# Substitutions in a nanobody against an Hpt domain

The target is an Hpt domain-containing protein from Psychrobacter.

Target sequence: MSQTHDQTLTDIVIDYEQFDEMRDLLEDDFQELVSTYIIDSRHRIGLLATAVTENDNVNGFEIAHAIKGASANLGAVQMLELSSKLQEASRANTINQYESTVKQMMAAMDTLEADIQKYLGLS

Starting nanobody (numbered sequentially, not by an antibody scheme): QVKLQESGGGLVQPGESLTLSCAVSVRLRLFQTLGWYRQAPGKQREMVASIDSDGSTNYLDSVKGRFTVSRDNTKNTVKLQMNSLKPEDTAIYYCNAAVFNGGFRKDYWGQGTQVTVSS

Folding the sequences together gives this model.
Amino acid sequence: MSQTHDQTLTDIVIDYEQFDEMRDLLEDDFQELVSTYIIDSRHRIGLLATAVTENDNVNGFEIAHAIKGASANLGAVQMLELSSKLQEASRANTINQYESTVKQMMAAMDTLEADIQKYLGLS
Amino acid sequence: QVKLQESGGGLVQPGESLTLSCAVSVRLRLFQTLGWYRQAPGKQREMVASIDSDGSTNYLDSVKGRFTVSRDNTKNTVKLQMNSLKPEDTAIYYCNAAVFNGGFRKDYWGQGTQVTVSS
């Protein structure tokens, strides 16, 4: 089954205006936010994969909501779009149809982490 | 440096209304929750009302139905409409903005505004 919504994912990985504003706000604490976001989001994507397999829309909604909030505030645009899609799917009791979206989130996290490291000059 | 500046406090009679406003020096979208806490003399600070980025709200049970929290992303302001005020609502009210994700949390606070309800 083709998911037509998957074909509209933005090419924008990071909203750098939002990202830089968050960095300016948090100052020395910014690196902890970024590290925590990456670790927590990868863990939650694993939980989403389970929720998809089990059609657990209650937990799927809550997990997607957490990723969505954190992604919006950091400026992680692809992650925001994908988590929003899963939140809507959970509301509709159809999360089990969105395995490909969870796989897209895994790939989007890899891209995001690489782009953050490059932008901040971390090696 | 982020700044949160409260206004609108004052002395009122029981049953009257006040609107508190909080001017935030950065875009509200940076925060996952915005809200209001209060602290009465000799008591611990308690959450009164909060609003998240999706617009969902949460209220202290004793103010539910009387207080309404709102946000204006264009003006970077957070408001607390307080109706049917009671002497028990007397406290310093603090604007709060929080960034959090899982185990990370950082709170930003205003300096507070006094609300006094007397007969």
């Amino acid at each position: 089954m083709s998911q037509t919504h998957d074909q509209t994912l933005t090419d924008i990985v990071i909203d750098y205006e939002q990202f830089d504003e968050m960095r300016d706000l948090l100052e020395d604490d910014f690196q902890e936010l970024v590290s925590t976001y990456i670790i927590d989001s990868r863990h939650r994507i694993g939980l989403l994969a389970t929720a998809v397999t089990e059609n657990d829309n209650v937990n799927g909604f809550e997990i997607a909501h957490a990723i969505k909030g954190a992604s919006a505030n950091l400026g992680a645009v692809q992650m925001l779009e994908l988590s929003s899609k899963l939140q809507e799917a959970s509301r509709a009791n159809t999360i089990n149809q969105y395995e490909s979206t969870v796989k897209q989130m895994m790939a989007a996290m890899d891209t995001l982490e690489a782009d953050i490291q490059k932008y901040l000059g971390l090696s | 440096q982020v700044k949160l500046q409260e206004s609108g406090g004052g002395l009122v009679q029981p049953g009257e209304s006040l609107t508190l406003s909080c001017a935030v020096s950065v875009r509200l979208r940076l925060f996952q929750t915005l809200g209001w806490y209060r602290q009465a003399p000799g008591k611990q600070r308690e959450m009164v009302a909060s609003i998240d980025s999706d617009g969902s709200t949460n209220y202290l049970d004793s103010v539910k139905g009387r207080f309404t929290v709102s946000r204006d992303n264009t003006k970077n302001t957070v408001k607390l409409q307080m109706n049917s005020l009671k002497p028990e609502d007397t406290a310093i009210y603090y604007c709060n903005a929080a960034v959090f994700n899982g185990g990370f949390r950082k709170d930003y606070w205003g300096q507070g505004t006094q609300v006094t309800v007397s007969s």

Every structure and effect described here comes from computational prediction, not from measurement.

## Candidate 1: F104->I

After F104->I, the predicted affinity for the target is lower. In the binder's CDR3, F104 lies across target residues L26, D29, E32, L33 and T36. Isoleucine reaches only E32 and L33, which suggests that a compact, branched side chain cannot cover this surface as a flat ring does. The starting design remains the parent sequence.

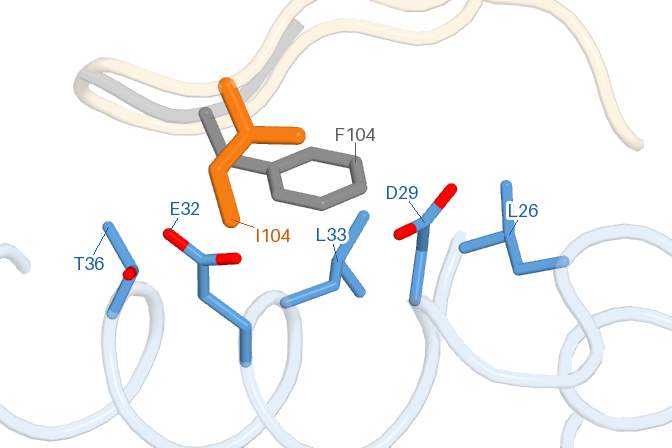
F104->I beside target L26, D29, E32, L33 and T36, with the old side chain gray, the new one orange and target residues blue. These views use one predicted model apiece and draw its polar contacts as dashes; the text counts only contacts that most of the models share.

## Candidate 2: Y108->N

Relative to the parent sequence, Y108->N is likely neutral for binding. The CDR3 tyrosine rests against target L25 and hydrogen-bonds to its backbone, whereas asparagine makes no lasting contact. These interactions appear dispensable in this setting, but with nothing gained, Y108 stays.

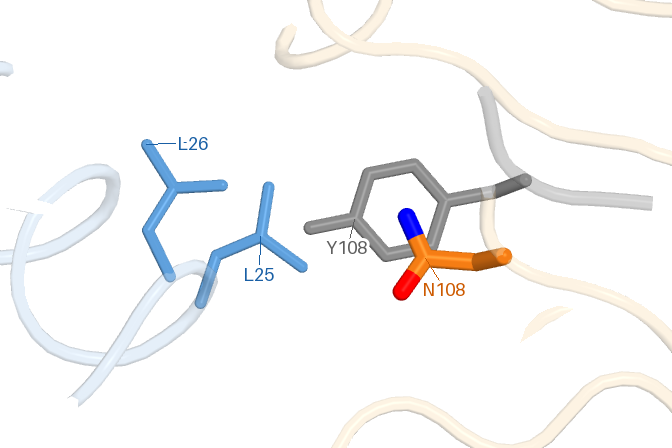
Y108->N near target L25 and L26.

## Candidate 3: F104->Q

With F104->Q applied, binding is presumably much reduced. Glutamine trades the ring's broad packing for a hydrogen bond to target E32, and binder N101 loses touch with target A70. An exposed polar bond is probably poor compensation for uncovering the target's leucines. F104 is retained.

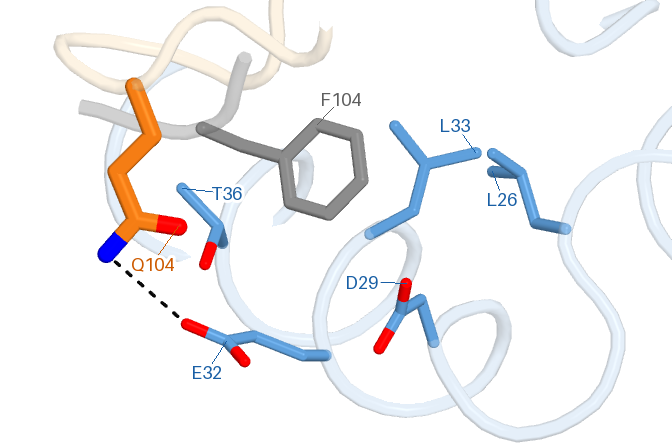
F104->Q with target L26, D29, E32, L33 and T36.

## Candidate 4: F100->N

With F100->N in place, the binder is predicted to outperform the parent sequence. Neither side chain at this CDR3 position holds a steady contact with the target, so the contacts do not explain the gain. An effect on loop shape is one possibility. This candidate becomes the parent sequence.

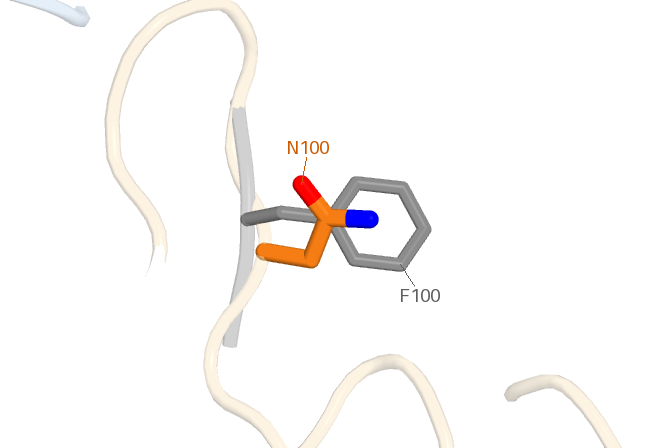
F100->N, with no target residue close enough to be drawn.

## Candidate 5: R29->S

After R29->S, the modelled affinity is about the same. Arginine in CDR1 hydrogen-bonds to target Q18, which the shorter serine only grazes. That bond seems to contribute little, and the substitution is not carried forward.

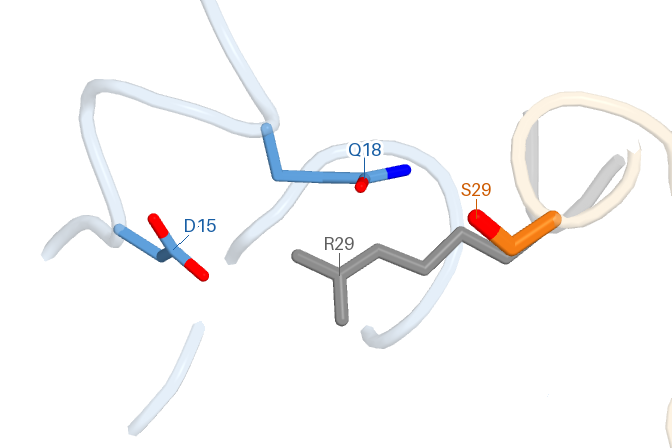
R29->S near target D15 and Q18.

## Candidate 6: L30->V + G102->F + F104->P

Together, L30->V + G102->F + F104->P are likely very detrimental to binding. In CDR1, valine keeps leucine's contacts with target E21 and L25 but loses M22 and a backbone hydrogen bond to N73. In CDR3, phenylalanine at 102 gains packing against target Y37, D40, R44, A66 and A70, while proline at 104 merely brushes E32. Binder V99 and K106 also let go of target L26.

The losses plausibly outweigh the new packing, although the substitutions cannot be judged separately. None is kept.

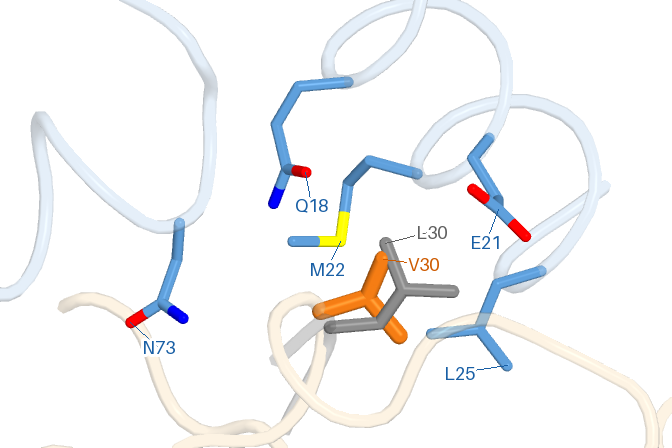
L30->V with target Q18, E21, M22, L25 and N73.

## Candidate 7: F104->L

With F104->L applied, binding is presumably reduced. Like isoleucine, leucine reaches only target E32 and L33. Elsewhere, binder Q32 loses its packing with target N73, and binder K106 with target D29. Hydrophobicity alone seems insufficient at 104, and the parent sequence stands.

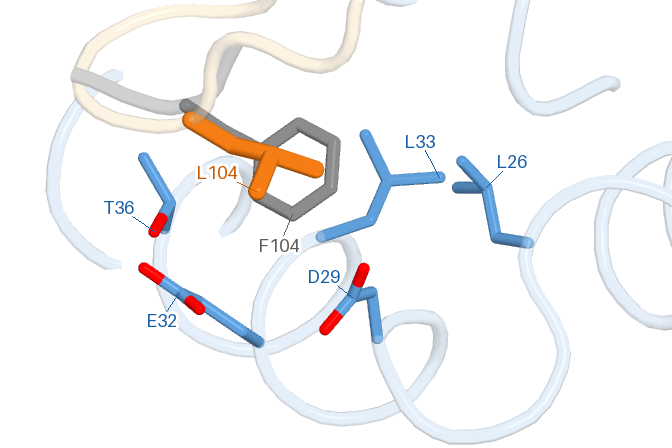
F104->L beside target L26, D29, E32, L33 and T36.

## Candidate 8: F31->Y + N101->D + Y108->R

With F31->Y + N101->D + Y108->R in place, the binder is expected to underperform the parent sequence. Tyrosine at 31 in CDR1 preserves the contact with target L25. Arginine at 108 keeps the hydrogen bond to the L25 backbone but not the packing. Aspartate at 101 in CDR3 gives up target L33 and forms a salt bridge with R44, while sitting near the like-charged D40.

Repulsion may offset that salt bridge, but no single substitution can be blamed. All are discarded.

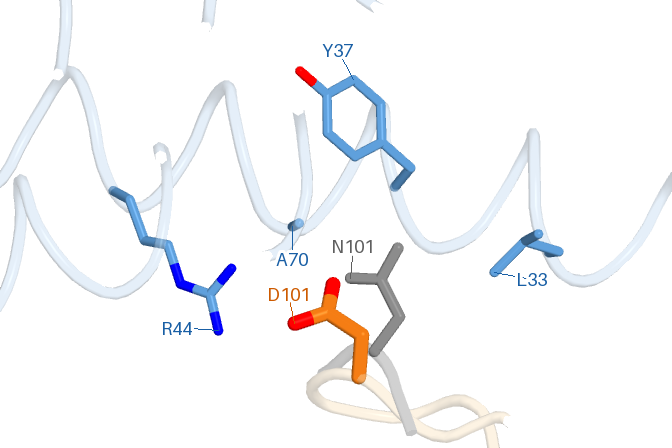
N101->D among target L33, Y37, R44 and A70.

## Candidate 9: D54->S

After D54->S, the predicted affinity is essentially unchanged. This CDR2 aspartate only skims target H65, and serine has no persistent contact, so there is probably little to lose. The parent sequence keeps D54.

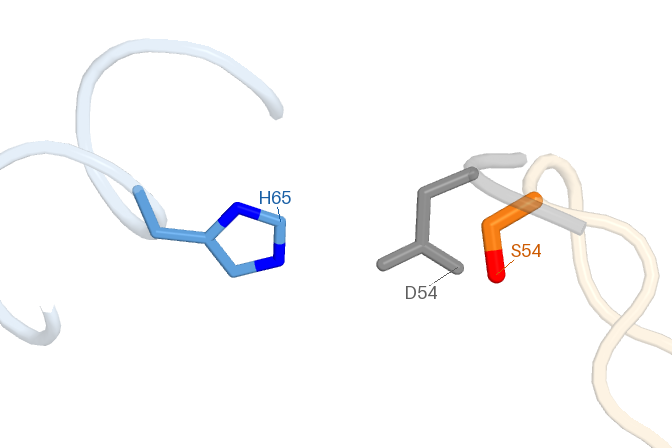
D54->S near target H65.

## Candidate 10: F104->I

Now made in a parent sequence carrying N100, F104->I is likely strongly detrimental to binding. Isoleucine again covers only target E32 and L33. The loop also loses packing between binder V99 and target M22, packing between binder K106 and target D29, and the backbone hydrogen bond from binder G103 to target D40. The ring may therefore help seat its neighbors, and it stays.

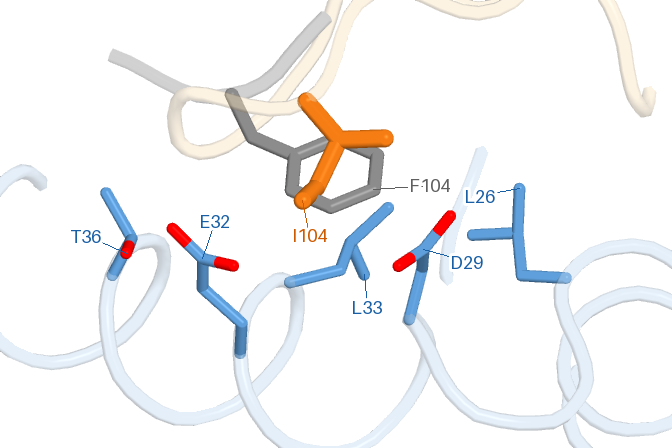
F104->I with target L26, D29, E32, L33 and T36.

## Candidate 11: V99->R + F104->W + Y108->F

With V99->R + F104->W + Y108->F applied, binding is presumably greatly reduced. The complex cannot be modelled reliably, so the new contacts are unknown. In the parent sequence, V99 of CDR3 sits against target M22 and L26, a nonpolar spot that may suit a long, charged arginine poorly. The bulkier tryptophan or the missing hydroxyl at 108 could also contribute. The set is dropped.

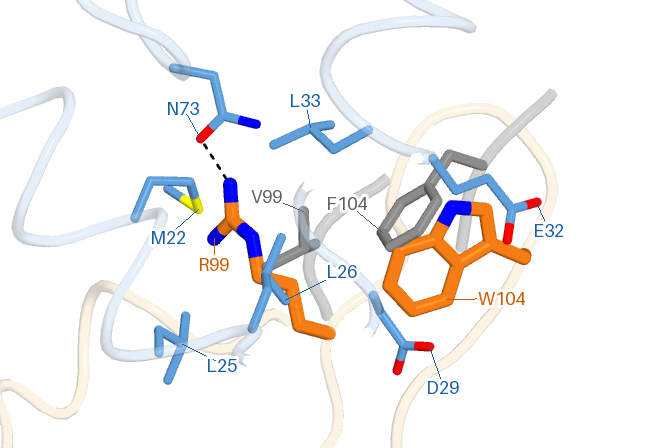
F104->W and V99->R with target M22, L25, L26, D29, E32, L33 and N73.

## Candidate 12: G102->Y

With G102->Y in place, the binder is predicted to outperform the parent sequence. Glycine, lacking a side chain, makes only glancing contact with target D40 and R44. Tyrosine settles among target T36, Y37, D40, S41, R44, A66 and A70, and hydrogen-bonds to S41. Binder N101 gains a hydrogen bond to the backbone of target A70, while binder G103 loses its bond to D40.

A ring with a polar tip appears well suited to this partly polar site. Phenylalanine occupies much the same place in candidate 6, where the accompanying substitutions may mask a benefit. Y102 joins the parent sequence.

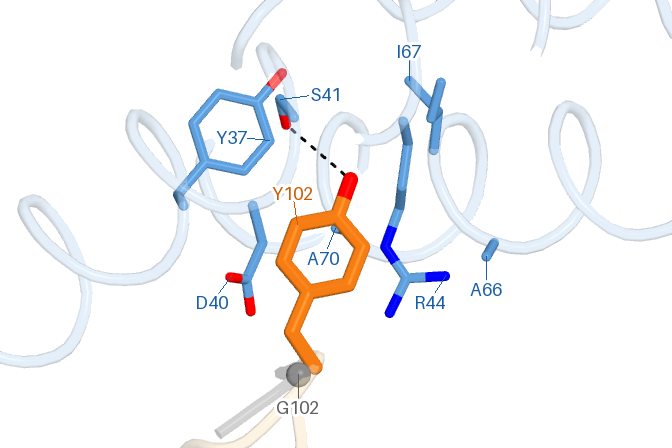
G102->Y among target Y37, D40, S41, R44, A66, I67 and A70.

## Candidate 13: Y108->I

After Y108->I, the predicted affinity is far lower. Isoleucine still touches target L25 but lacks the hydrogen bond to its backbone. Binder V99 loses target L26, binder N101 loses L33 and its bond to A70, and binder R27 gains salt bridges with target D15 and E17.

Asparagine also gives up the L25 bond, with no evident cost in an earlier parent sequence. The likelier cause is thus a wider shift in pose, perhaps prompted by the β-branched side chain. Y108 is retained.

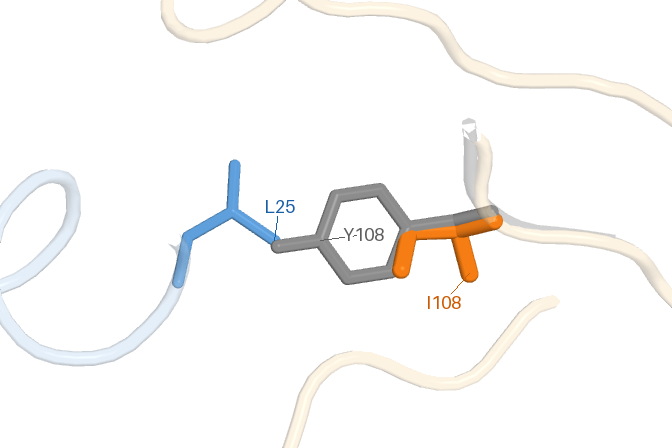
Y108->I beside target L25, with the old binder laid onto the new pose.

## Candidate 14: S53->D + N101->S + G103->S

Relative to the parent sequence, S53->D + N101->S + G103->S is likely beneficial for binding. Position 53 in CDR2 has no stable target contact before or after. Serine at 101 gives up asparagine's hydrogen bonds to target A70 and N73, and only lightly touches these residues, L33 and T36. Serine at 103, like glycine, skims target T36 and D40.

The contacts do not account for the gain, and no substitution can be credited alone. All three enter the parent sequence.

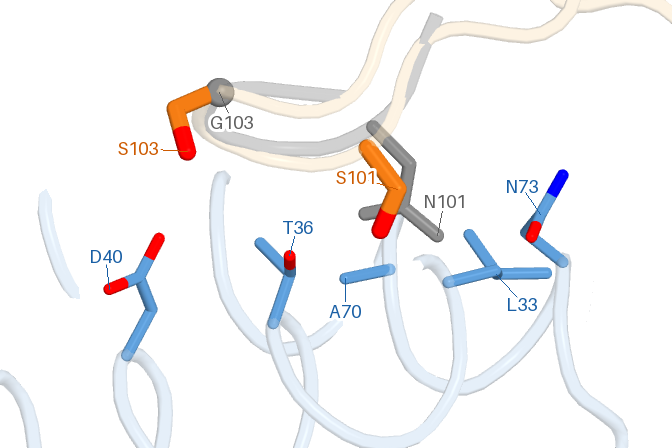
N101->S and G103->S near target L33, T36, D40, A70 and N73.

## Candidate 15: F104->N

With F104->N applied, binding is presumably reduced. Asparagine contacts and hydrogen-bonds to target T36 but abandons L26, D29, E32 and L33. Binder N100 gains a backbone hydrogen bond to target N73, and binder S101 moves against target L33. As with glutamine, the new interactions apparently cannot replace the ring's coverage, so F104 stays.

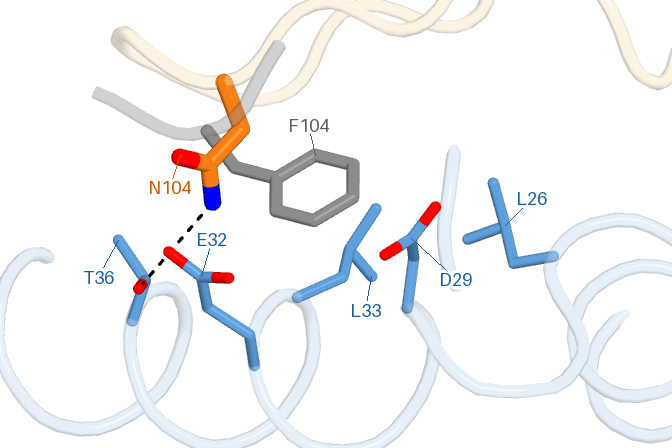
F104->N with target L26, D29, E32, L33 and T36.

## Candidate 16: L30->T

With L30->T in place, the binder is expected to fall far short of the parent sequence. Leucine lies against target E21, M22 and L25. Threonine keeps M22 and hydrogen-bonds to E21 but no longer reaches L25. Valine in candidate 6 also covers only part of this patch, which suggests that leucine's nonpolar reach matters. L30 is retained.

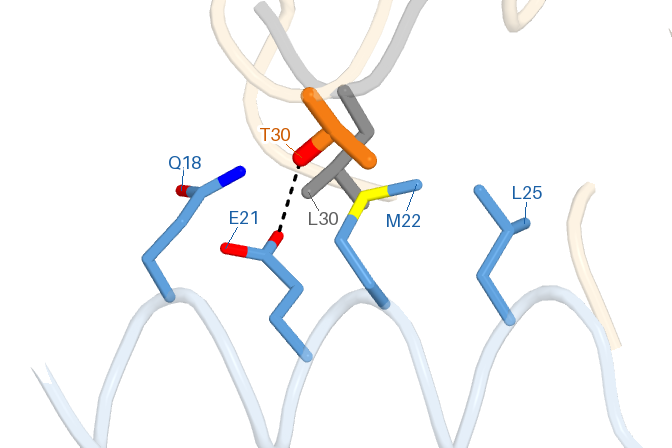
L30->T beside target Q18, E21, M22 and L25.

## The resulting design

The best design is candidate 14, which carries S53->D + F100->N + N101->S + G102->Y + G103->S. It has a confidently modelled interface and is predicted to bind far better than the starting nanobody.

Final sequence: QVKLQESGGGLVQPGESLTLSCAVSVRLRLFQTLGWYRQAPGKQREMVASIDDDGSTNYLDSVKGRFTVSRDNTKNTVKLQMNSLKPEDTAIYYCNAAVNSYSFRKDYWGQGTQVTVSS

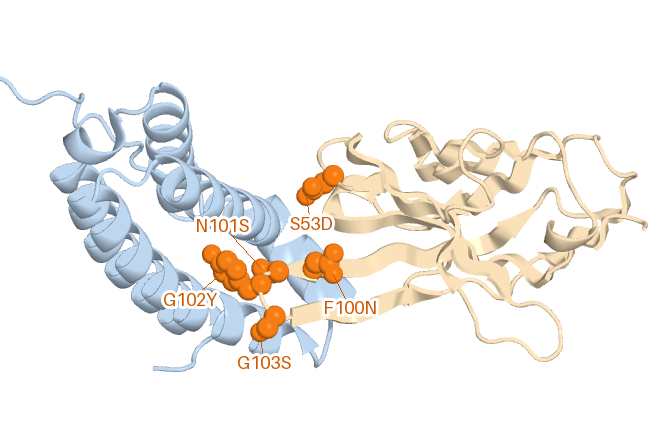
The final complex, with the target pale blue, the binder pale orange and side chains that differ from the start as orange spheres.

## What this target wants from a binder

The predictions favor two aromatic anchors in CDR3 against a largely helical target surface. Phenylalanine at 104 spans target L26, D29, E32, L33 and T36. Tyrosine at 102 fills the site around target Y37, R44, A66, I67 and A70, and hydrogen-bonds to S41.

They also favor leucine at binder position 30, over target E21, M22 and L25. Binder V2, F31, V99 and Y108 complete the nonpolar cover of target M22, L25 and L26. Salt bridges join binder R27 to target E21 and binder K106 to target D29, and binder Q32 hydrogen-bonds to target N73, although these pairings are not tested directly. Small polar residues suit binder positions 100, 101 and 103, for reasons the contacts leave open, while 29 and 54 tolerate serine.

The predictions argue against aliphatic or amide side chains at 104, threonine at 30 and isoleucine at 108. At 30 and 104 especially, they disfavor trading broad packing for an isolated hydrogen bond.